Editing a minibinder against a clostridial Hpt domain

A methionine sits in a loop at one edge of this binding site, beside a helical surface that mixes hydrophobic and charged side chains. It belongs to the target, an Hpt domain-containing protein from Clostridia, which was paired with an 85-residue minibinder. All structures and effects described here were computed, and real binding may differ.

Target sequence: MEKAKLTVAGVNLHSGMERFMNNEGLYETFLLKFPRDLNMERLRQALAEEEASLAFRVAHTLLGIAANLSMESLYEVLRPATEALREGNIALAKKLMPRVEEAYLLIIEALK

Starting binder: SAEEAIERLRRLFDELEELVERLKKGGKGGGFEEKKKEFLSILKRMDDIFDKYDKDLSDEEYNEFMSAILNIFFRFNKIIKAAQQ

Computed backbone of the complex, before any changes:
Amino acid sequence: MEKAKLTVAGVNLHSGMERFMNNEGLYETFLLKFPRDLNMERLRQALAEEEASLAFRVAHTLLGIAANLSMESLYEVLRPATEALREGNIALAKKLMPRVEEAYLLIIEALK
Amino acid sequence: SAEEAIERLRRLFDELEELVERLKKGGKGGGFEEKKKEFLSILKRMDDIFDKYDKDLSDEEYNEFMSAILNIFFRFNKIIKAAQQ
């Protein structure tokens, strides 16, 4: 786990450690499992199929994961996309996705 | 098997939910460090199951458990922080 890359990717390691009761091994374990998460791929697919209800549920799940792992940059850009989807506004969500994708990919790269 | 992994994870998740409920009912009674230790122990056992049954779980099943575990972990921490302030 490269802490400098995670910090640049917008992961708040101090906050994450606090959430994991200062158990660094456990926090690292859950961070390293994040690349297996399928919600980003499901979000892409739901948006392409214009399934607003599914896209919202998936985005909301991913938002919760980002919050729990202290992925603050991803959380901040995903939150308005999730709110747009809650209202059924797929067009706005699609406009916001480049920022979401960028934040997500930085995290994935940092966890390699 | 995937069925074994799901059953074991479900039992451990029920233990986490029961622990959170005991924490809420205990309120200001203390024992927070022991409950934190118990919570972390259960999470470790769940992680061991994920590692042991890695290829038996579908990505869907894995995501559902991970999301649920992280959500209950967040709730537990919020209750602890609120009780200590």

The binder met the target with its second and third helices. Each variant was made from the best design so far and compared with it, and its edits were kept only if it did better.

Variant 1. Glu60Lys reversed a charge in the binder's third helix that had formed a salt bridge with the target's Arg42. With this edit, predicted binding held steady. Lysine found no lasting partner, suggesting that the bridge contributed little.

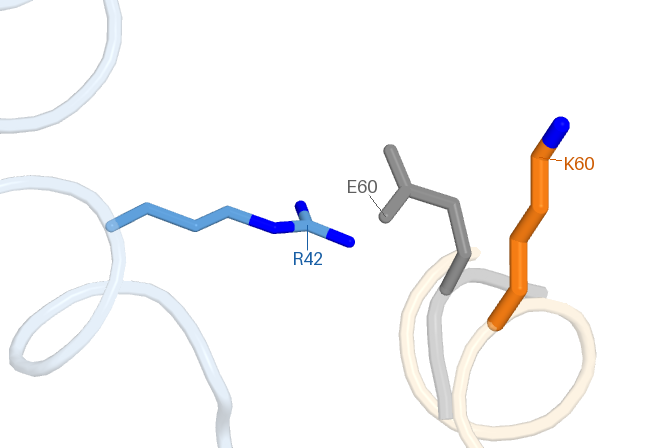
Glu60Lys is shown near the target's Arg42, with the old side chain gray, the new one orange and target residues blue. Dashes in these pictures mark polar contacts in a single prediction; the text follows the consensus of the predictions, so the two can differ.

Variant 2. Leu40Ala shortened a second-helix side chain that had rested on the target's Met21. The computed change in binding was negligible. Alanine only grazed the target's Leu26, and the binder's Phe76 also lost touch with Met21, so this edge seemed to tolerate looser packing.

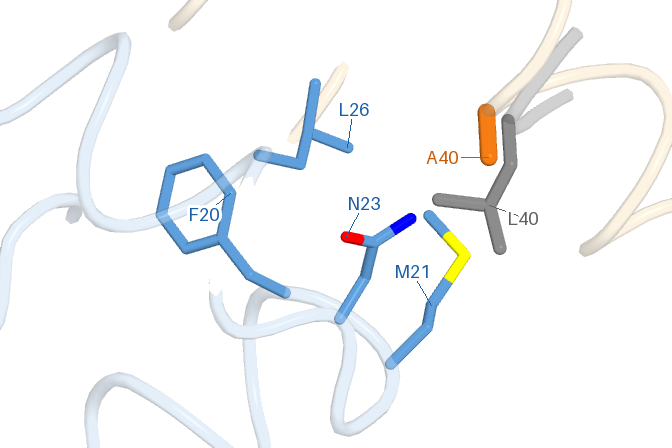
Leu40Ala is shown with the target's Phe20, Met21, Asn23 and Leu26.

Variant 3. Phe76Met replaced a third-helix ring that also lay against the target's Met21. With methionine in place, modelled binding stayed level. The contact survived, so a flexible hydrophobic chain apparently served as well as a ring.

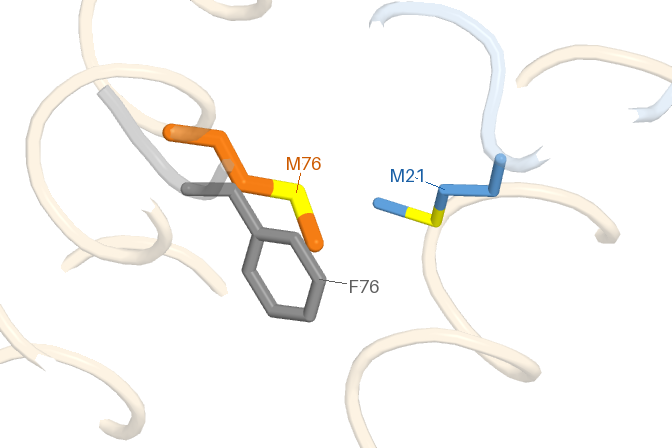
Phe76Met is shown beside the target's Met21.

Variant 4. Asp54Ser, Met66Gln and Phe73Tyr came together. The binder's Asp54 had paired with the target's Arg36, Met66 had touched Phe30 and Lys33, and Phe73 had covered Arg19, Phe20 and Met21. The combination was expected to weaken binding. The binder could not be placed reliably. Losing a salt bridge or adding polar groups at hydrophobic contacts might have been responsible, but no edit could be singled out.

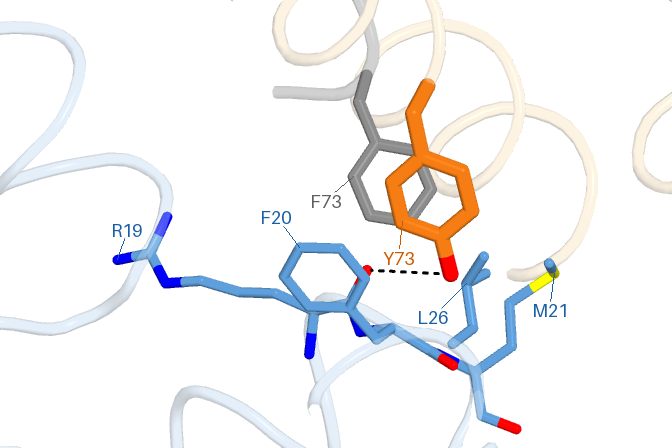
Phe73Tyr is shown with the target's Arg19, Phe20, Met21 and Leu26.

Variant 5. Asn63Ser shrank a third-helix residue that had leaned on the target's Asp37. With this edit, predicted binding improved, and it was kept. Serine hydrogen-bonded to Asp37 and to the backbone of the target's Leu38, while the binder's Leu57 gained a backbone hydrogen bond to Arg36. The small hydroxyl side chain probably allowed a closer fit, outweighing the loss of the salt bridge from the binder's Glu60 to Arg42.

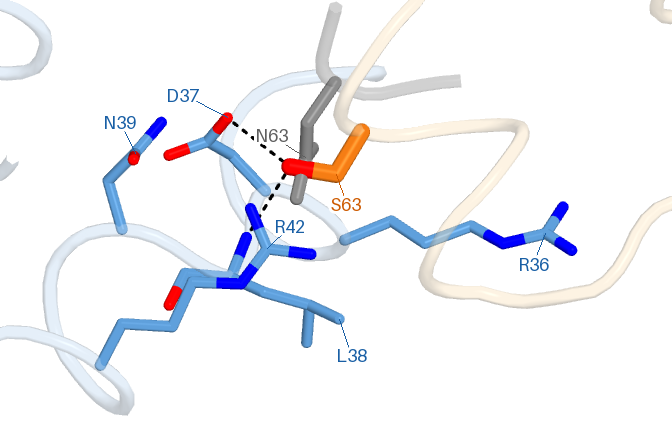
Asn63Ser is shown with the target's Arg36, Asp37, Leu38, Asn39 and Arg42.

Variant 6. Glu60Tyr replaced a glutamate that now lay against the target's Leu38. The computed effect on binding was neutral. Tyrosine rested on the target's Arg42 instead, again suggesting an undemanding position.

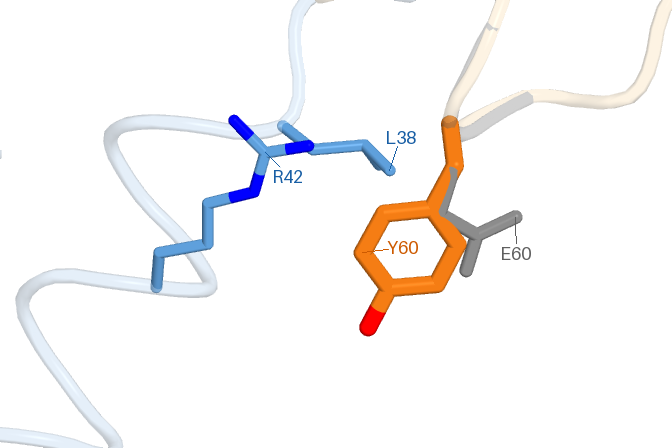
Glu60Tyr is shown with the target's Leu38 and Arg42.

Variant 7. Lys36Ser, Met66Leu and Leu70Ile were combined. The binder's Lys36 had touched the target's Met21, Met66 had met Lys33 and Phe34, and Leu70 had nestled among Phe30, Ile65, Asn68 and Leu69. With these in place, modelled binding stayed level. Serine still reached Met21, and Leu66 touched Phe30 and Lys33, while Ile70 lost Phe30. Similar hydrophobic coverage may explain the tie.

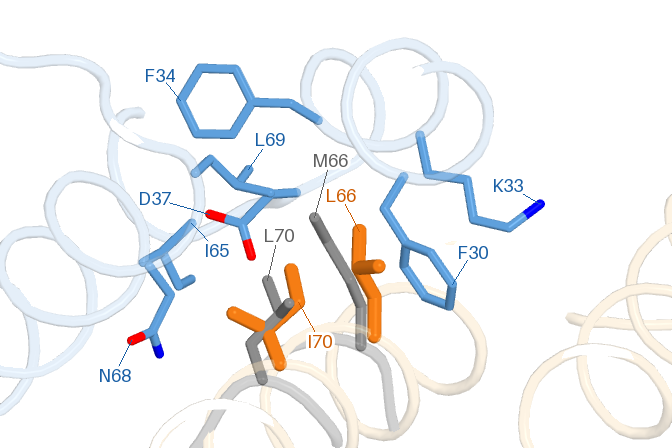
Leu70Ile and Met66Leu are shown with target residues including Phe30, Lys33, Ile65 and Leu69.

Variant 8. Phe76Gln put an amide where the binder's ring had met the target's Met21. It was expected to weaken binding. Glutamine made no stable contact. Since the similarly sized methionine had been tolerated, this position probably needed hydrophobic character.

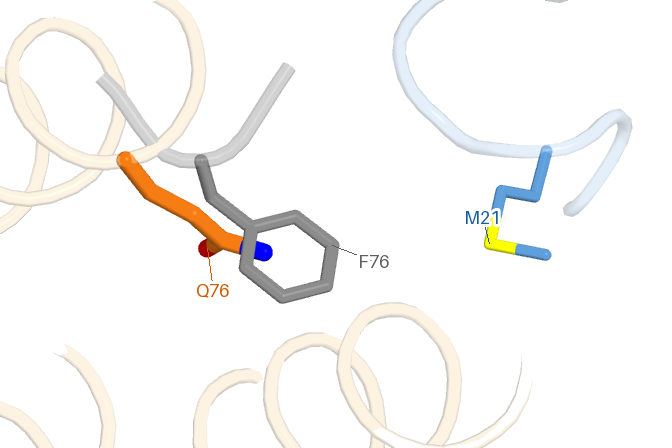
Phe76Gln is shown beside the target's Met21.

Variant 9. Phe74Asp exchanged a third-helix ring, then touching the target's Asn68, for a short acid. With this edit, predicted binding improved, and it was carried forward. Aspartate still touched Asn68, and the binder's Glu60 regained its bridge to Arg42. These contacts did not clearly explain the gain, though a negative charge may have suited the target's nearby Arg19.

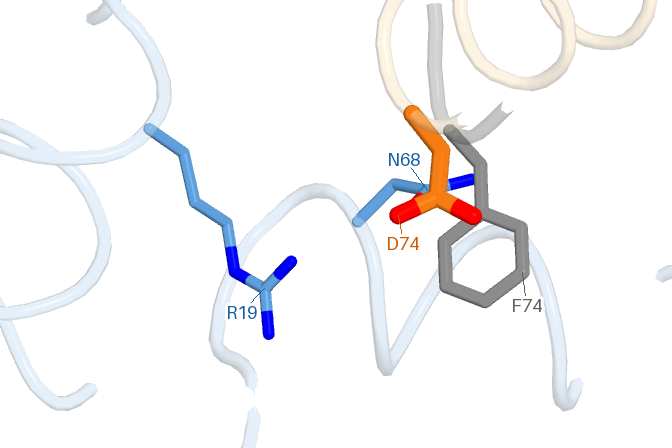
Phe74Asp is shown with the target's Arg19 and Asn68.

Variant 10. Lys36Met, Ser63Lys and Phe73Gln altered the binder's contacts with, respectively, the target's Met21, its Asp37, and its stretch from Arg19 to Met21. The computed change in binding was a large decrease, and no dependable bound arrangement emerged. A long lysine may have crowded the spot where serine had fitted, although the other edits could have contributed.

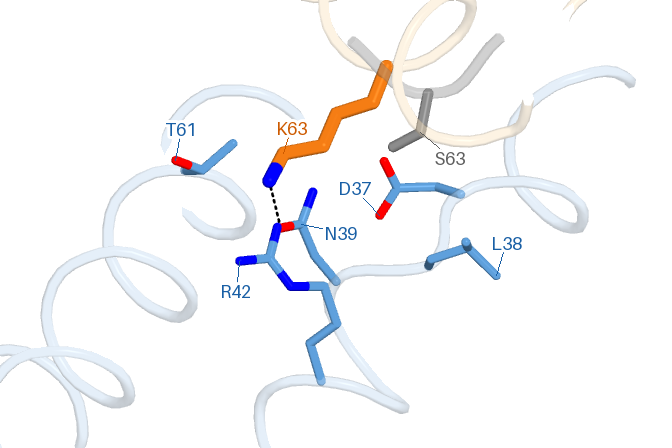
Ser63Lys is shown with the target's Asp37, Leu38, Asn39, Arg42 and Thr61.

Variant 11. Phe32Ile, Leu70Tyr and Asn77Tyr came next. The binder's Phe32 had no regular target contact, Leu70 sat among the target's Phe30, Ile65, Asn68 and Leu69, and Asn77 hydrogen-bonded to the backbone of Arg19. With these in place, modelled binding rose, and all three were kept. Ile32 stayed off the interface, Tyr70 preserved leucine's contacts, and Tyr77 lay against Arg19. The binder's Lys81 also gained a salt bridge to Glu18, though some second-helix contacts lapsed. The larger rings may have covered more surface, but neither was tested alone.

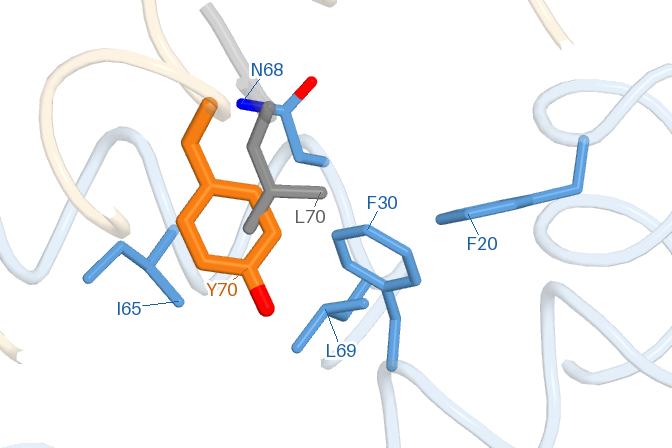
Leu70Tyr is shown with the target's Phe20, Phe30, Ile65, Asn68 and Leu69.

Variant 12. Met66Leu was tried alone, replacing a methionine that touched the target's Phe30 and Lys33. It was expected to leave binding as it was. Leucine kept both partners, and contacts gained by the binder's second helix may have been offset by losses along its third.

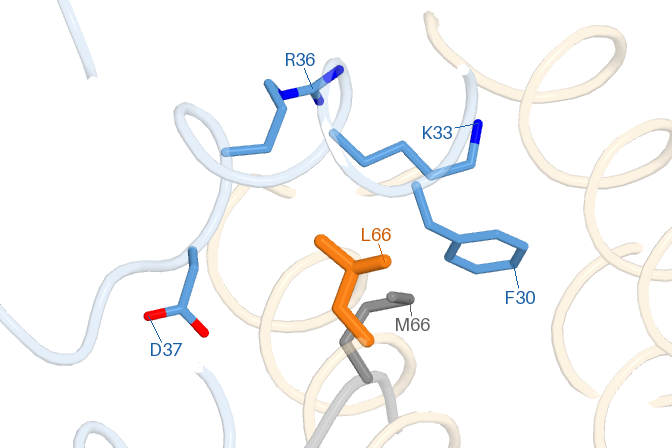
Met66Leu is shown with the target's Phe30, Lys33, Arg36 and Asp37.

Variant 13. Phe50Leu, Asn71Leu and Phe73Gly were made together. Of the old binder residues, only Phe73 had held a steady contact, with the target's Arg19 and Phe20. With these edits, predicted binding improved, and all were retained. Leu50 remained clear of the target, Leu71 settled on its Gly64, and Gly73 just brushed Asn68. The binder's Leu43 moved from Leu26 to Phe20, while Leu40 and Lys44 reached Asn23 and Leu26. Removing the ring at 73 may have let the second helix reseat, though the credit could not be divided.

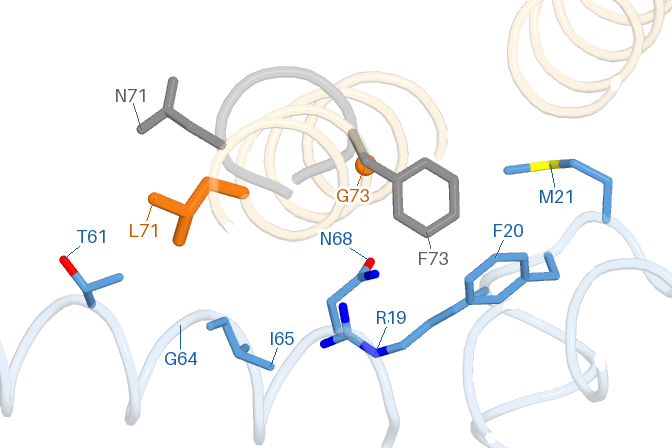
Phe73Gly and Asn71Leu are shown with target residues including Arg19, Phe20, Gly64 and Asn68.

Variant 14. Leu71Glu placed a charge where the binder's leucine had covered the target's Gly64. The computed change in binding was a decrease. Glutamate lost that contact, and the binder's Ser67 lost hydrogen bonds to Asp37 and Asn39, despite gains elsewhere. Glycine leaves a bare patch of helix, which a hydrophobic side chain probably covered better than a charged one.

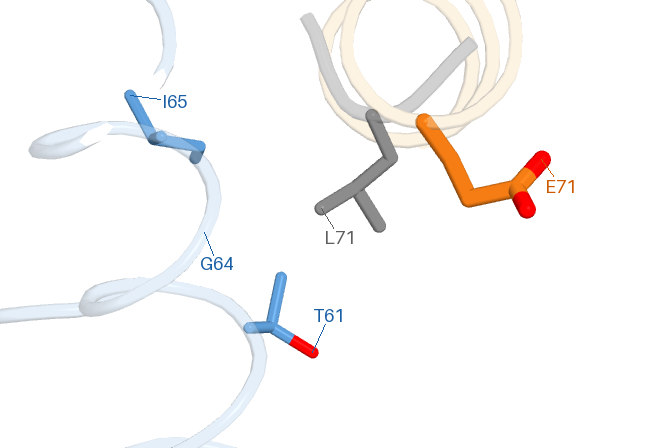
Leu71Glu is shown with the target's Thr61, Gly64 and Ile65.

Variant 15. Met66Leu was applied again, with the methionine still resting on the target's Phe30 and Lys33. With leucine in place, modelled binding rose, and the edit was kept. Leucine now also reached Arg36 and Asp37, the binder's Leu50 met Lys33, and its Asp59 paired with Arg36. The edits of variant 13 had probably shifted the fit enough for a previously neutral edit to help.

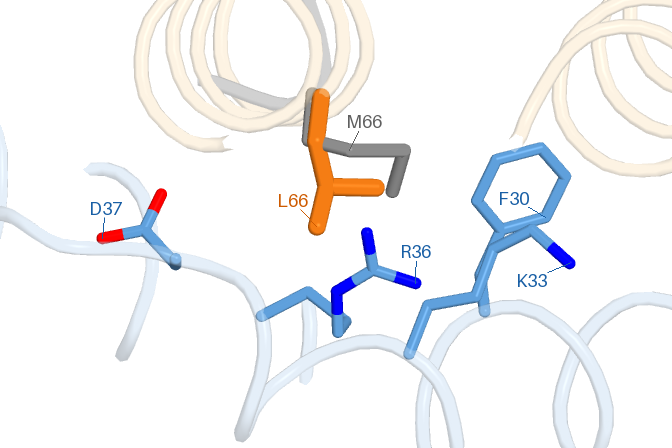
Met66Leu is shown among the target's Phe30, Lys33, Arg36 and Asp37.

Variant 16. Lys35Tyr, Glu64Asp and Ser67Thr were combined. The binder's Lys35 had no firm contact, Glu64 skimmed the target's Arg42, and Ser67 hydrogen-bonded to Asp37 and Asn39. The set was expected to leave binding unchanged. Tyr35 found no partner, Asp64 bridged to Arg42, and Thr67 kept both hydrogen bonds while touching Ile65. The added contacts apparently counted for little.

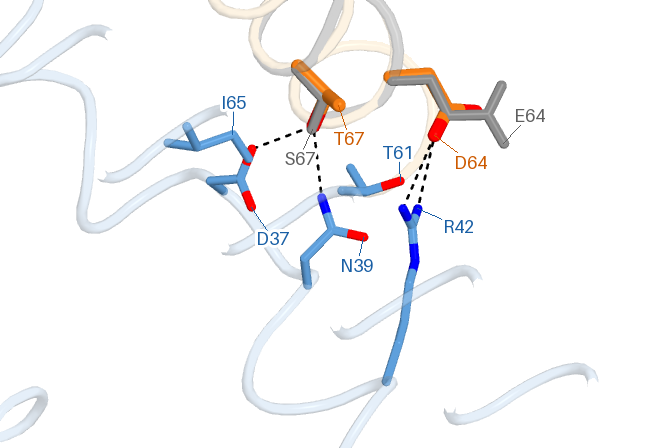
Ser67Thr and Glu64Asp are shown with the target's Asp37, Asn39, Arg42, Thr61 and Ile65.

Variant 17. Glu64Asp alone shortened the acid that had skimmed the target's Arg42. With this edit, predicted binding held steady. The salt bridge formed again, but as at binder position 60, pairing with this arginine seemed to matter little, perhaps because water competed for both charges.

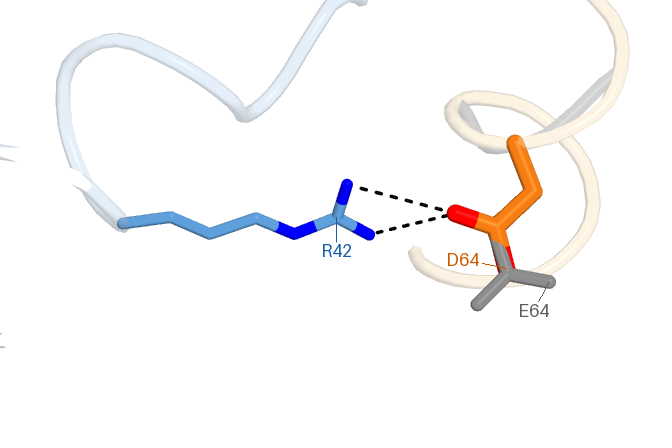
Glu64Asp is shown beside the target's Arg42.

The best design overall was variant 15, carrying Phe32Ile, Phe50Leu, Asn63Ser, Met66Leu, Leu70Tyr, Asn71Leu, Phe73Gly, Phe74Asp and Asn77Tyr. It was predicted to bind far better than the start, with a confidently modelled interface.

Final binder: SAEEAIERLRRLFDELEELVERLKKGGKGGGIEEKKKEFLSILKRMDDILDKYDKDLSDEEYSEFLSAIYLIGDRFYKIIKAAQQ

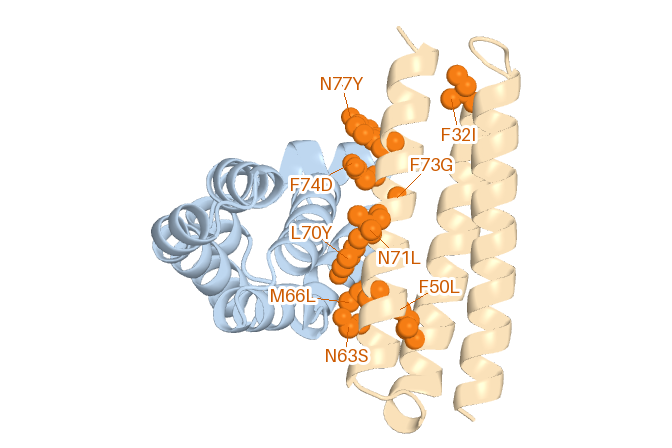
The final complex is shown with the target pale blue, the binder pale orange and the changed side chains as orange spheres.

The predictions favored a hydrophobic center, with the binder's Leu66, Ile69 and Tyr70 on the target's Phe30. Tyr70 also reached Phe34, Ile65 and Leu69 and hydrogen-bonded to the backbone of Phe30 and Phe34. Leucine at binder position 71 suited the target's Gly64, and phenylalanine or methionine at 76 suited its Met21.

Around that center, the favored design used small hydroxyl side chains at 63 and 67 for the target's Asp37 to Asn39 stretch. Acids at 47 and 51 met the target's Lys33, and those at 54 and 59 met its Arg36. The binder's Asp74 ultimately formed a salt bridge with Arg19, with Tyr77 alongside, and position 73 needed no ring in this setting.

The predictions argued against glutamate at binder position 71 and glutamine at 76. Less certainly, they disfavored lysine at 63, glutamine at 66, serine at 54 and tyrosine or glutamine at 73, each seen only in combination. Salt bridges to the target's Arg42 offered no clear predicted benefit.